# Editing a nanobody against TusB

The starting design was a 125-residue nanobody directed at TusB, a sulfurtransferase complex subunit from Marinobacter.

Target sequence: MTSSAVNGKTLPTLHLLNKPPSHPRFRDCLGAVANEDSLLLMESAVIALPDATLALPANTRALRHDCLARGLDEDTQEDVELIDIRGMVELTDRFPRVVSW

Starting sequence: EVQLVESGGGLVQPGGSLRLSCAASGFRFGFQALSWVRQAPGKGLEWIGRIFYSGSARYNPSLKSLVTISRDNSKNTLYLQMNSLRAEDTATYYCARLALRGILRGLSRGPGDYWGQGTTVTVSS

Numbering runs sequentially along each chain, not by an antibody scheme. All structures and outcomes came from computation, and none was confirmed by experiment.

All three binding loops met the target. In CDR1, F31 rested against target F95. In CDR2, Y53 lay on target R94, and R58 ran along acidic target residues E74, E78 and D79. In CDR3, A99 and R101 made backbone hydrogen bonds with target A58 and L56, respectively, and R101 formed a salt bridge with target D79.

## R to Q at position 28, Y to E at position 53

Given these edits, the design was expected to far surpass the starting baseline in binding. Q28 exchanged target P12 for E36. Where tyrosine had only packed, E53 formed salt bridges with target R61 and R94, a plausible charge match, although neither edit was tested alone. Both entered the baseline.

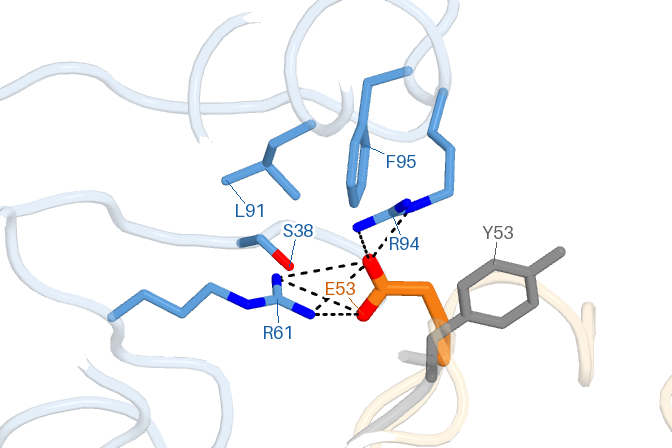
Y to E at position 53 is shown near target R61 and R94, with the old side chain gray, the new orange and target residues blue. Throughout, dashed lines are the polar contacts of just the one model drawn; the description keeps to bonds found in a majority of the models.

## R to Y at position 97, R to M at position 101

Computationally, this design bound very unfavorably compared with the baseline. Y97 gained a hydrogen bond to target N35. M101 kept its backbone pairing and packed broadly but, being uncharged, lost the salt bridge to target D79, suggesting that packing could not replace arginine's polar contacts.

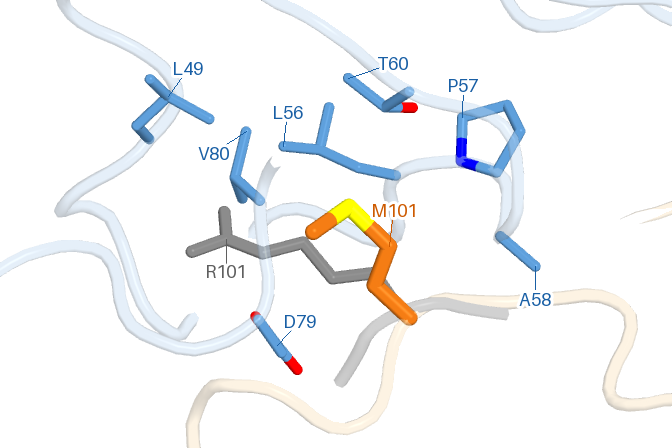
R to M at position 101 is shown near target L56 and D79.

## Q to I at position 28, A to G at position 99

With these edits, the binder was predicted to bind less avidly than the baseline. I28 still touched target E36, but G99 and R101 lost their backbone bonds to target A58 and L56. Glycine's flexibility may have loosened CDR3.

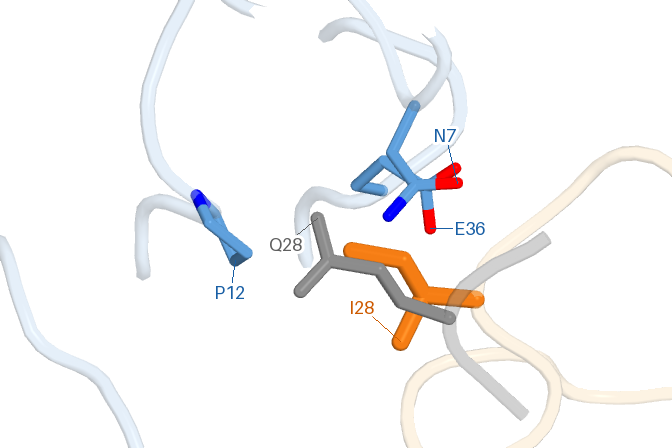
Q to I at position 28 appears beside target P12 and E36.

## E to T at position 53, L to T at position 98

After these edits, predicted affinity fell far below the baseline's. The pose shifted, and neutral T53 hydrogen-bonded to target E81 instead of bridging the two target arginines, a likely cost. Binder position 98 only grazed target A58 either way.

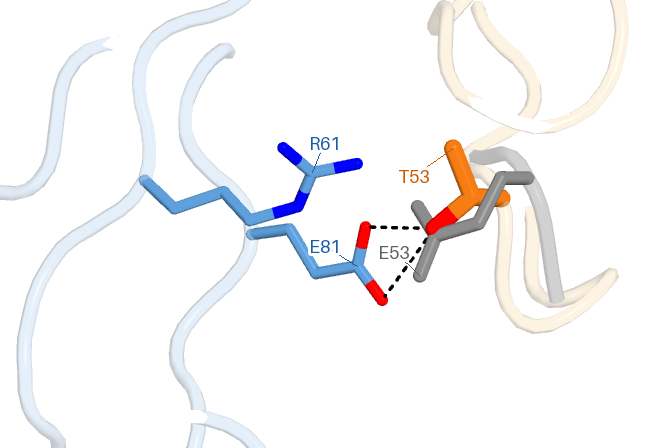
E to T at position 53 is overlaid on the new pose near target R61 and E81.

## E to T at position 53, R to K at position 97

Given this pair, binding was expected to fall short of the baseline. T53 offered target R94 a hydrogen bond in place of the salt bridges, again pointing to lost charge. K97, like the arginine before it, scarcely reached target N35.

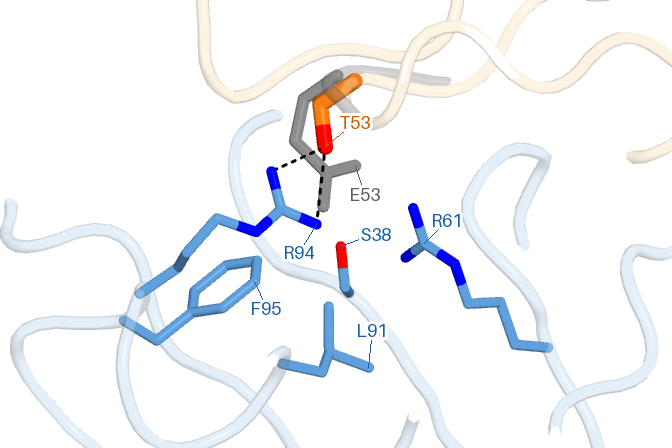
E to T at position 53 appears beside target R61 and R94.

## Q to I at position 28, R to S at position 58

Computationally, this design bound far less well than the baseline. I28 left target E36. The short S58 kept a hydrogen bond to target E78 but apparently could not span the acidic stretch, and binder R50 lost its salt bridge to target D79.

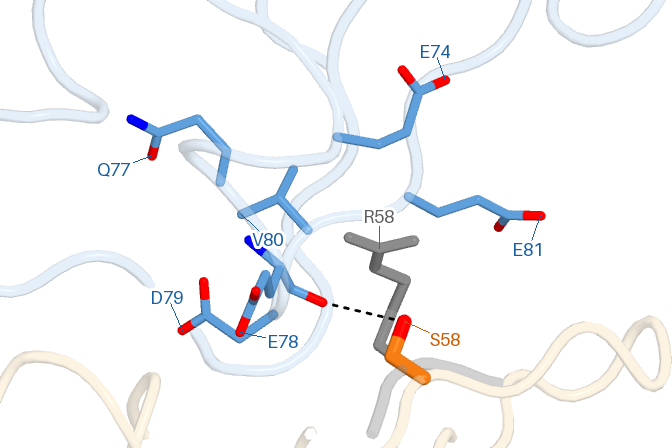
R to S at position 58 is shown near target E74, E78 and D79.

## L to I at position 100, R to K at position 101

With these conservative edits, modelled binding was weaker than the baseline's. I100 only brushed target A55, and K101 hardly reached target D79. Charge alone seemed insufficient, perhaps because lysine lacks arginine's broad, flat hydrogen-bonding group.

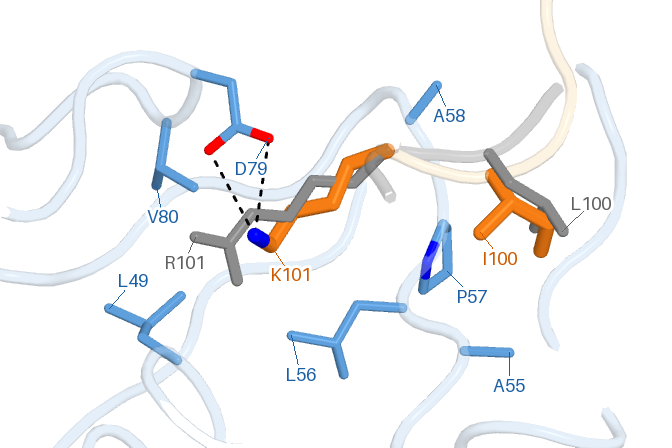
L to I at position 100 and R to K at position 101 appear near target A55 and D79.

## Q to R at position 28, Q to Y at position 32

After these edits, computed affinity was much lower than the baseline's. Q28 had touched target E36, and Q32 had bonded to the backbone of target N35. The new design could not be placed reliably, so contacts could not explain the result.

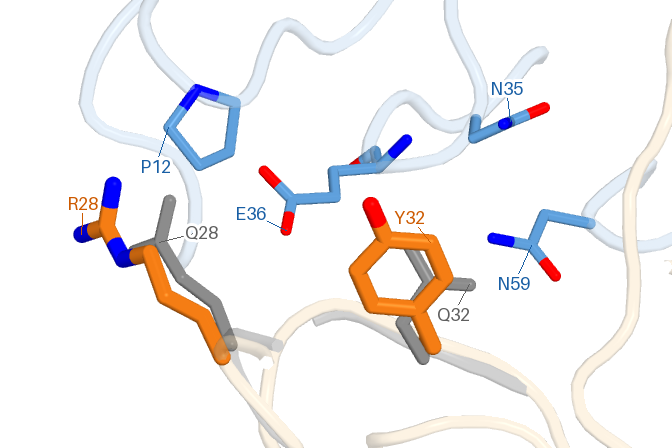
Q to R at position 28 and Q to Y at position 32 are overlaid on the earlier pose near target N35 and E36.

## F to V at position 31, L to N at position 104

Given these edits, binding was expected to fall far short of the baseline. F31 had nestled against target P12, F95 and P96, whereas L104 had no lasting contact. Valine may have been too small for that nonpolar patch, but the new pose was too uncertain to tell.

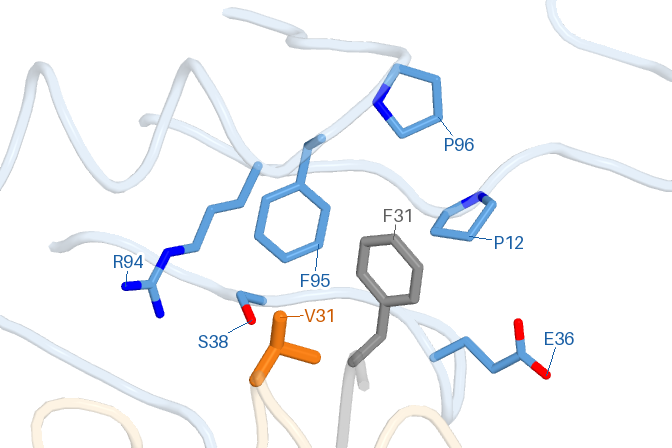
F to V at position 31 is shown with target P12, F95 and P96.

## E to Y at position 53, L to T at position 100

Computationally, binding compared very poorly with the baseline. In a shifted pose, the restored Y53 leaned on target R61 and L91 without salt bridges, while T100 still touched target A55. Binder R50 also lost its bridge to target D79, so weaker charge pairing probably contributed.

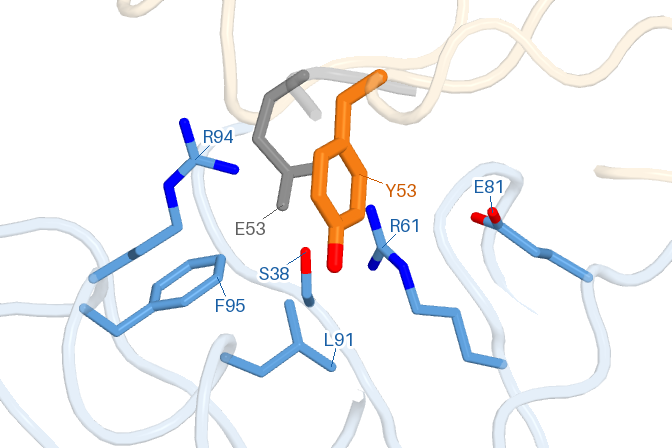
E to Y at position 53 appears among target R61, L91 and R94.

## R to K at position 58, R to Y at position 101

With these edits, the binder was predicted to bind far less avidly than the baseline. K58 gained a salt bridge to target E74 but gave up arginine's bonds to the target backbone. Y101 found no stable partner, probably the heavier loss.

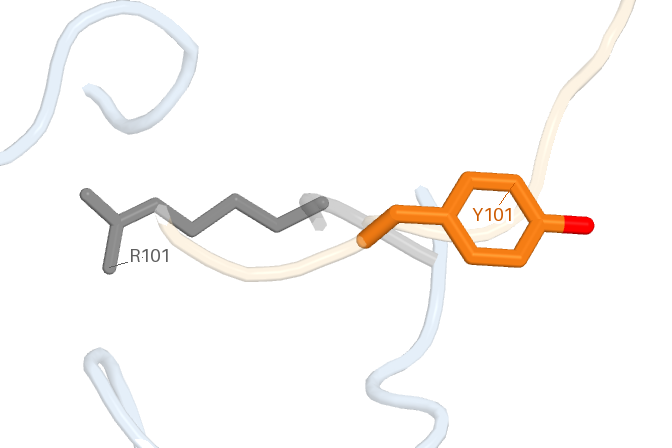
R to Y at position 101 is overlaid on the new pose, with no target residue close enough to draw.

## A to P at position 99, L to G at position 100

After these edits, predicted affinity was lower than the baseline's. P99, which has no backbone NH and restricts loop shape, lost the bond to target A58. G100 took over R101's pairing with target L56, apparently without making up the difference.

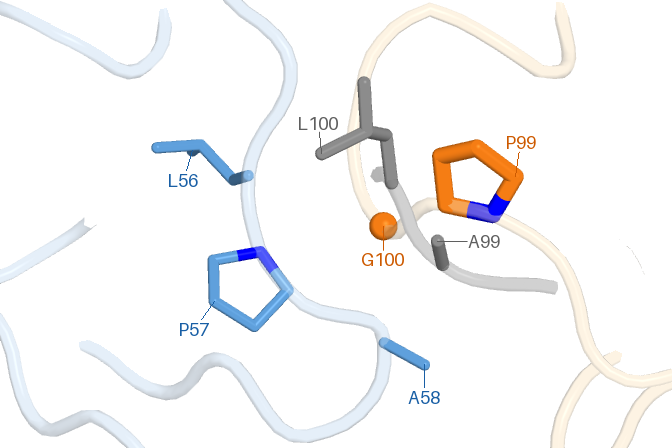
A to P at position 99 and L to G at position 100 are overlaid on the new pose near target L56 and A58.

## F to N at position 52, L to P at position 98

Given this pair, the design was expected to trail the baseline in binding. N52 hydrogen-bonded to target E81 but covered less surface than phenylalanine, and binder R50 lost its salt bridge. P98 stayed marginal to the interface, though proline could have strained CDR3.

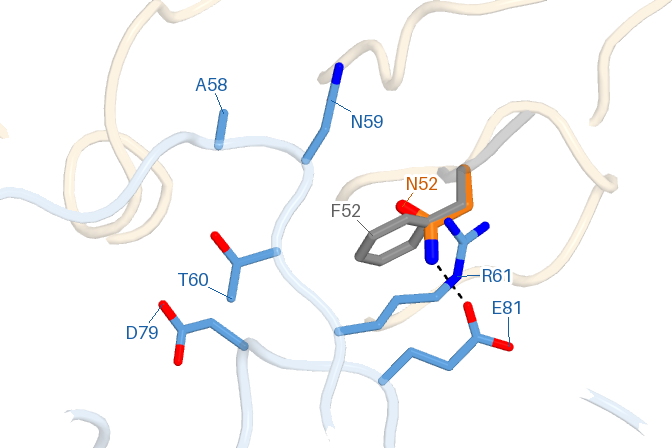
F to N at position 52 is shown near target N59, R61 and E81.

## F to D at position 29, G to N at position 30

Computationally, this design bound far more favorably than the baseline. Neither position had held the target before. In a shifted pose, D29 formed salt bridges with target R61 and R94, hydrogen-bonded to target N59 and touched target F95, while N30 stayed free. A second carboxylate at the basic patch plausibly helped, though N30 may have reshaped the loop. Both edits joined the baseline.

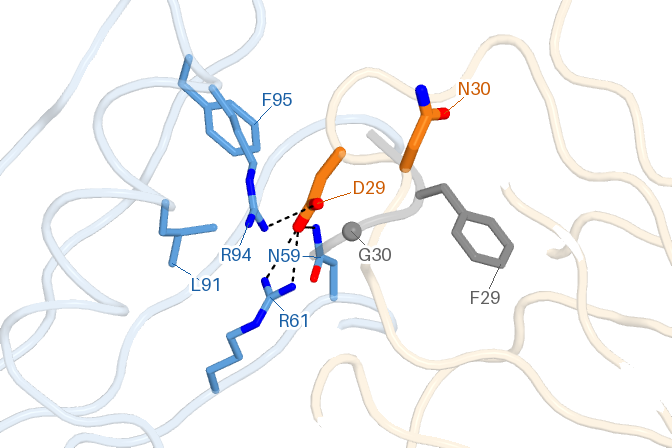
F to D at position 29 and G to N at position 30 are overlaid on the new pose near target R61 and R94.

## Q to I at position 28, Q to Y at position 32

With these edits, modelled binding was far weaker than the new baseline's. I28 kept its packing but lost hydrogen bonds to target E36 and R94. Y32 added contacts around target T60 and E81, yet binder R58 lost its bonds to the target backbone. The losses apparently outweighed the gains.

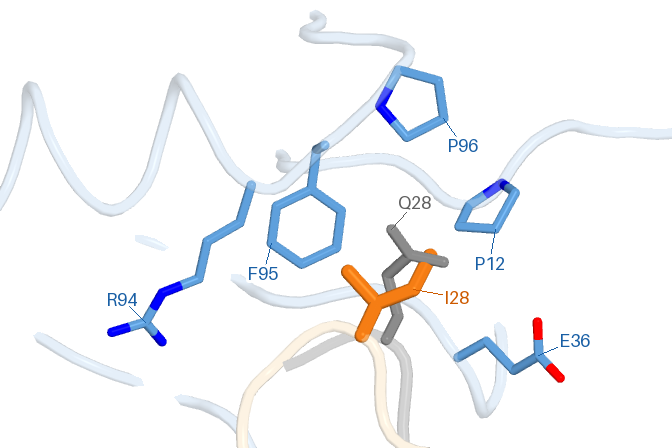
Q to I at position 28 appears among target P12, R94 and F95.

## R to K at position 50, G to N at position 112

After these edits, predicted affinity was about the same as the baseline's. K50 preserved the salt bridge to target D79, suggesting that either positive side chain could serve. N112 packed against target N35, replacing a backbone hydrogen bond. Neither edit was kept.

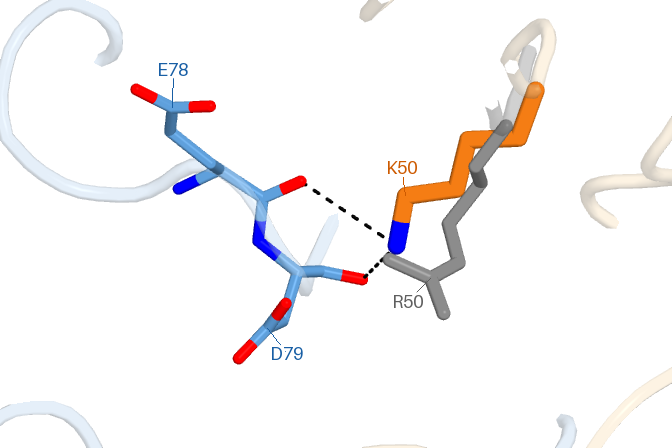
R to K at position 50 appears beside target E78 and D79.

## D to L at position 29, Y to W at position 114

Given these edits, binding was expected to lag far behind the baseline. The pose moved, and nonpolar L29 kept none of aspartate's contacts. W114, lacking tyrosine's hydroxyl, lost hydrogen bonds to target N35 and E36. Either loss could have mattered.

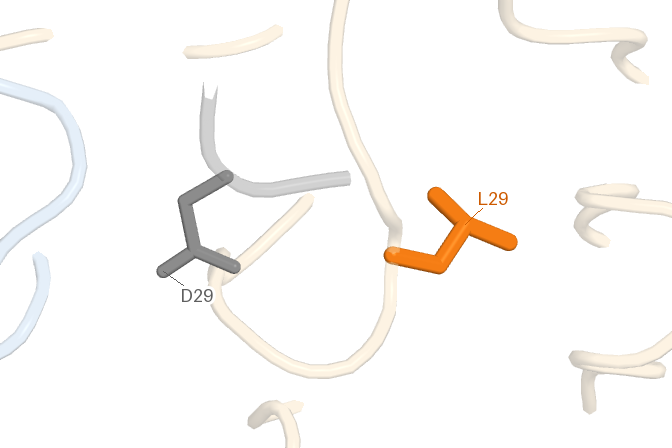
D to L at position 29 is overlaid on the new pose, with no target residue within drawing range.

## F to Y at position 31, E to N at position 53

Computationally, this design bound much less favorably than the baseline. Y31 added contact with target F95. Neutral N53 managed only a hydrogen bond to target R61, and D29 lost its bridge to target R94, suggesting a weakened charge network.

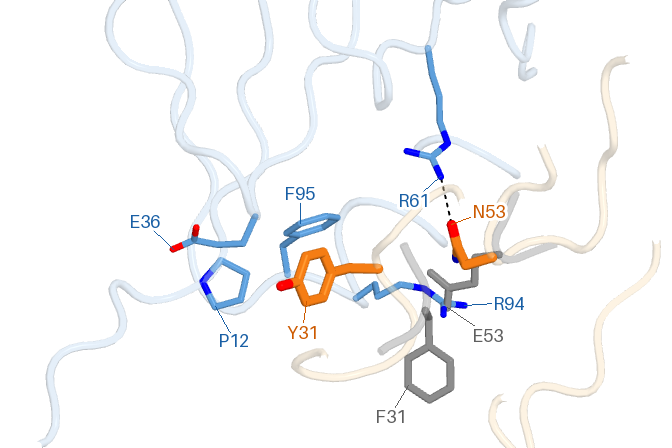
F to Y at position 31 and E to N at position 53 are overlaid on the new pose near target R61, R94 and F95.

## The best design and what TusB wants

The best design carried R to Q at position 28, F to D at position 29, G to N at position 30 and Y to E at position 53. It was predicted to bind far better than the start, with a confidently modelled interface.

Final sequence: EVQLVESGGGLVQPGGSLRLSCAASGFQDNFQALSWVRQAPGKGLEWIGRIFESGSARYNPSLKSLVTISRDNSKNTLYLQMNSLRAEDTATYYCARLALRGILRGLSRGPGDYWGQGTTVTVSS

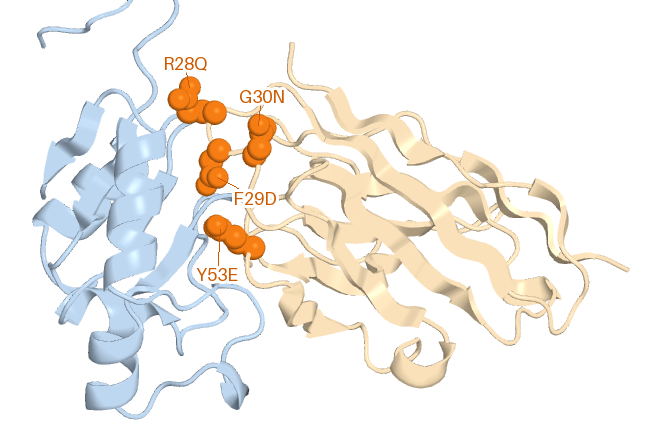
The final complex shows the target in pale blue and the binder in pale orange, with changed side chains as orange spheres.

Because edits came in pairs, individual preferences remained inferences. The predictions favored acidic side chains at binder positions 29 and 53, facing target R61 and R94, even though E53 also sat near like-charged target E81 and E90. Along the target's acidic stretch from E74 to D79, they favored arginine at binder positions 58 and 101, and arginine or lysine at 50.

Around these charges, they favored the binder's hydrogen-bonding Q28 and Y114, aromatic packing from F31 and F52, and a CDR3 backbone paired with target L56. They disfavored designs that neutralized either binder acid, replaced R58 or R101 even with lysine, put tyrosine at position 32, or introduced glycine or proline within positions 98 to 100.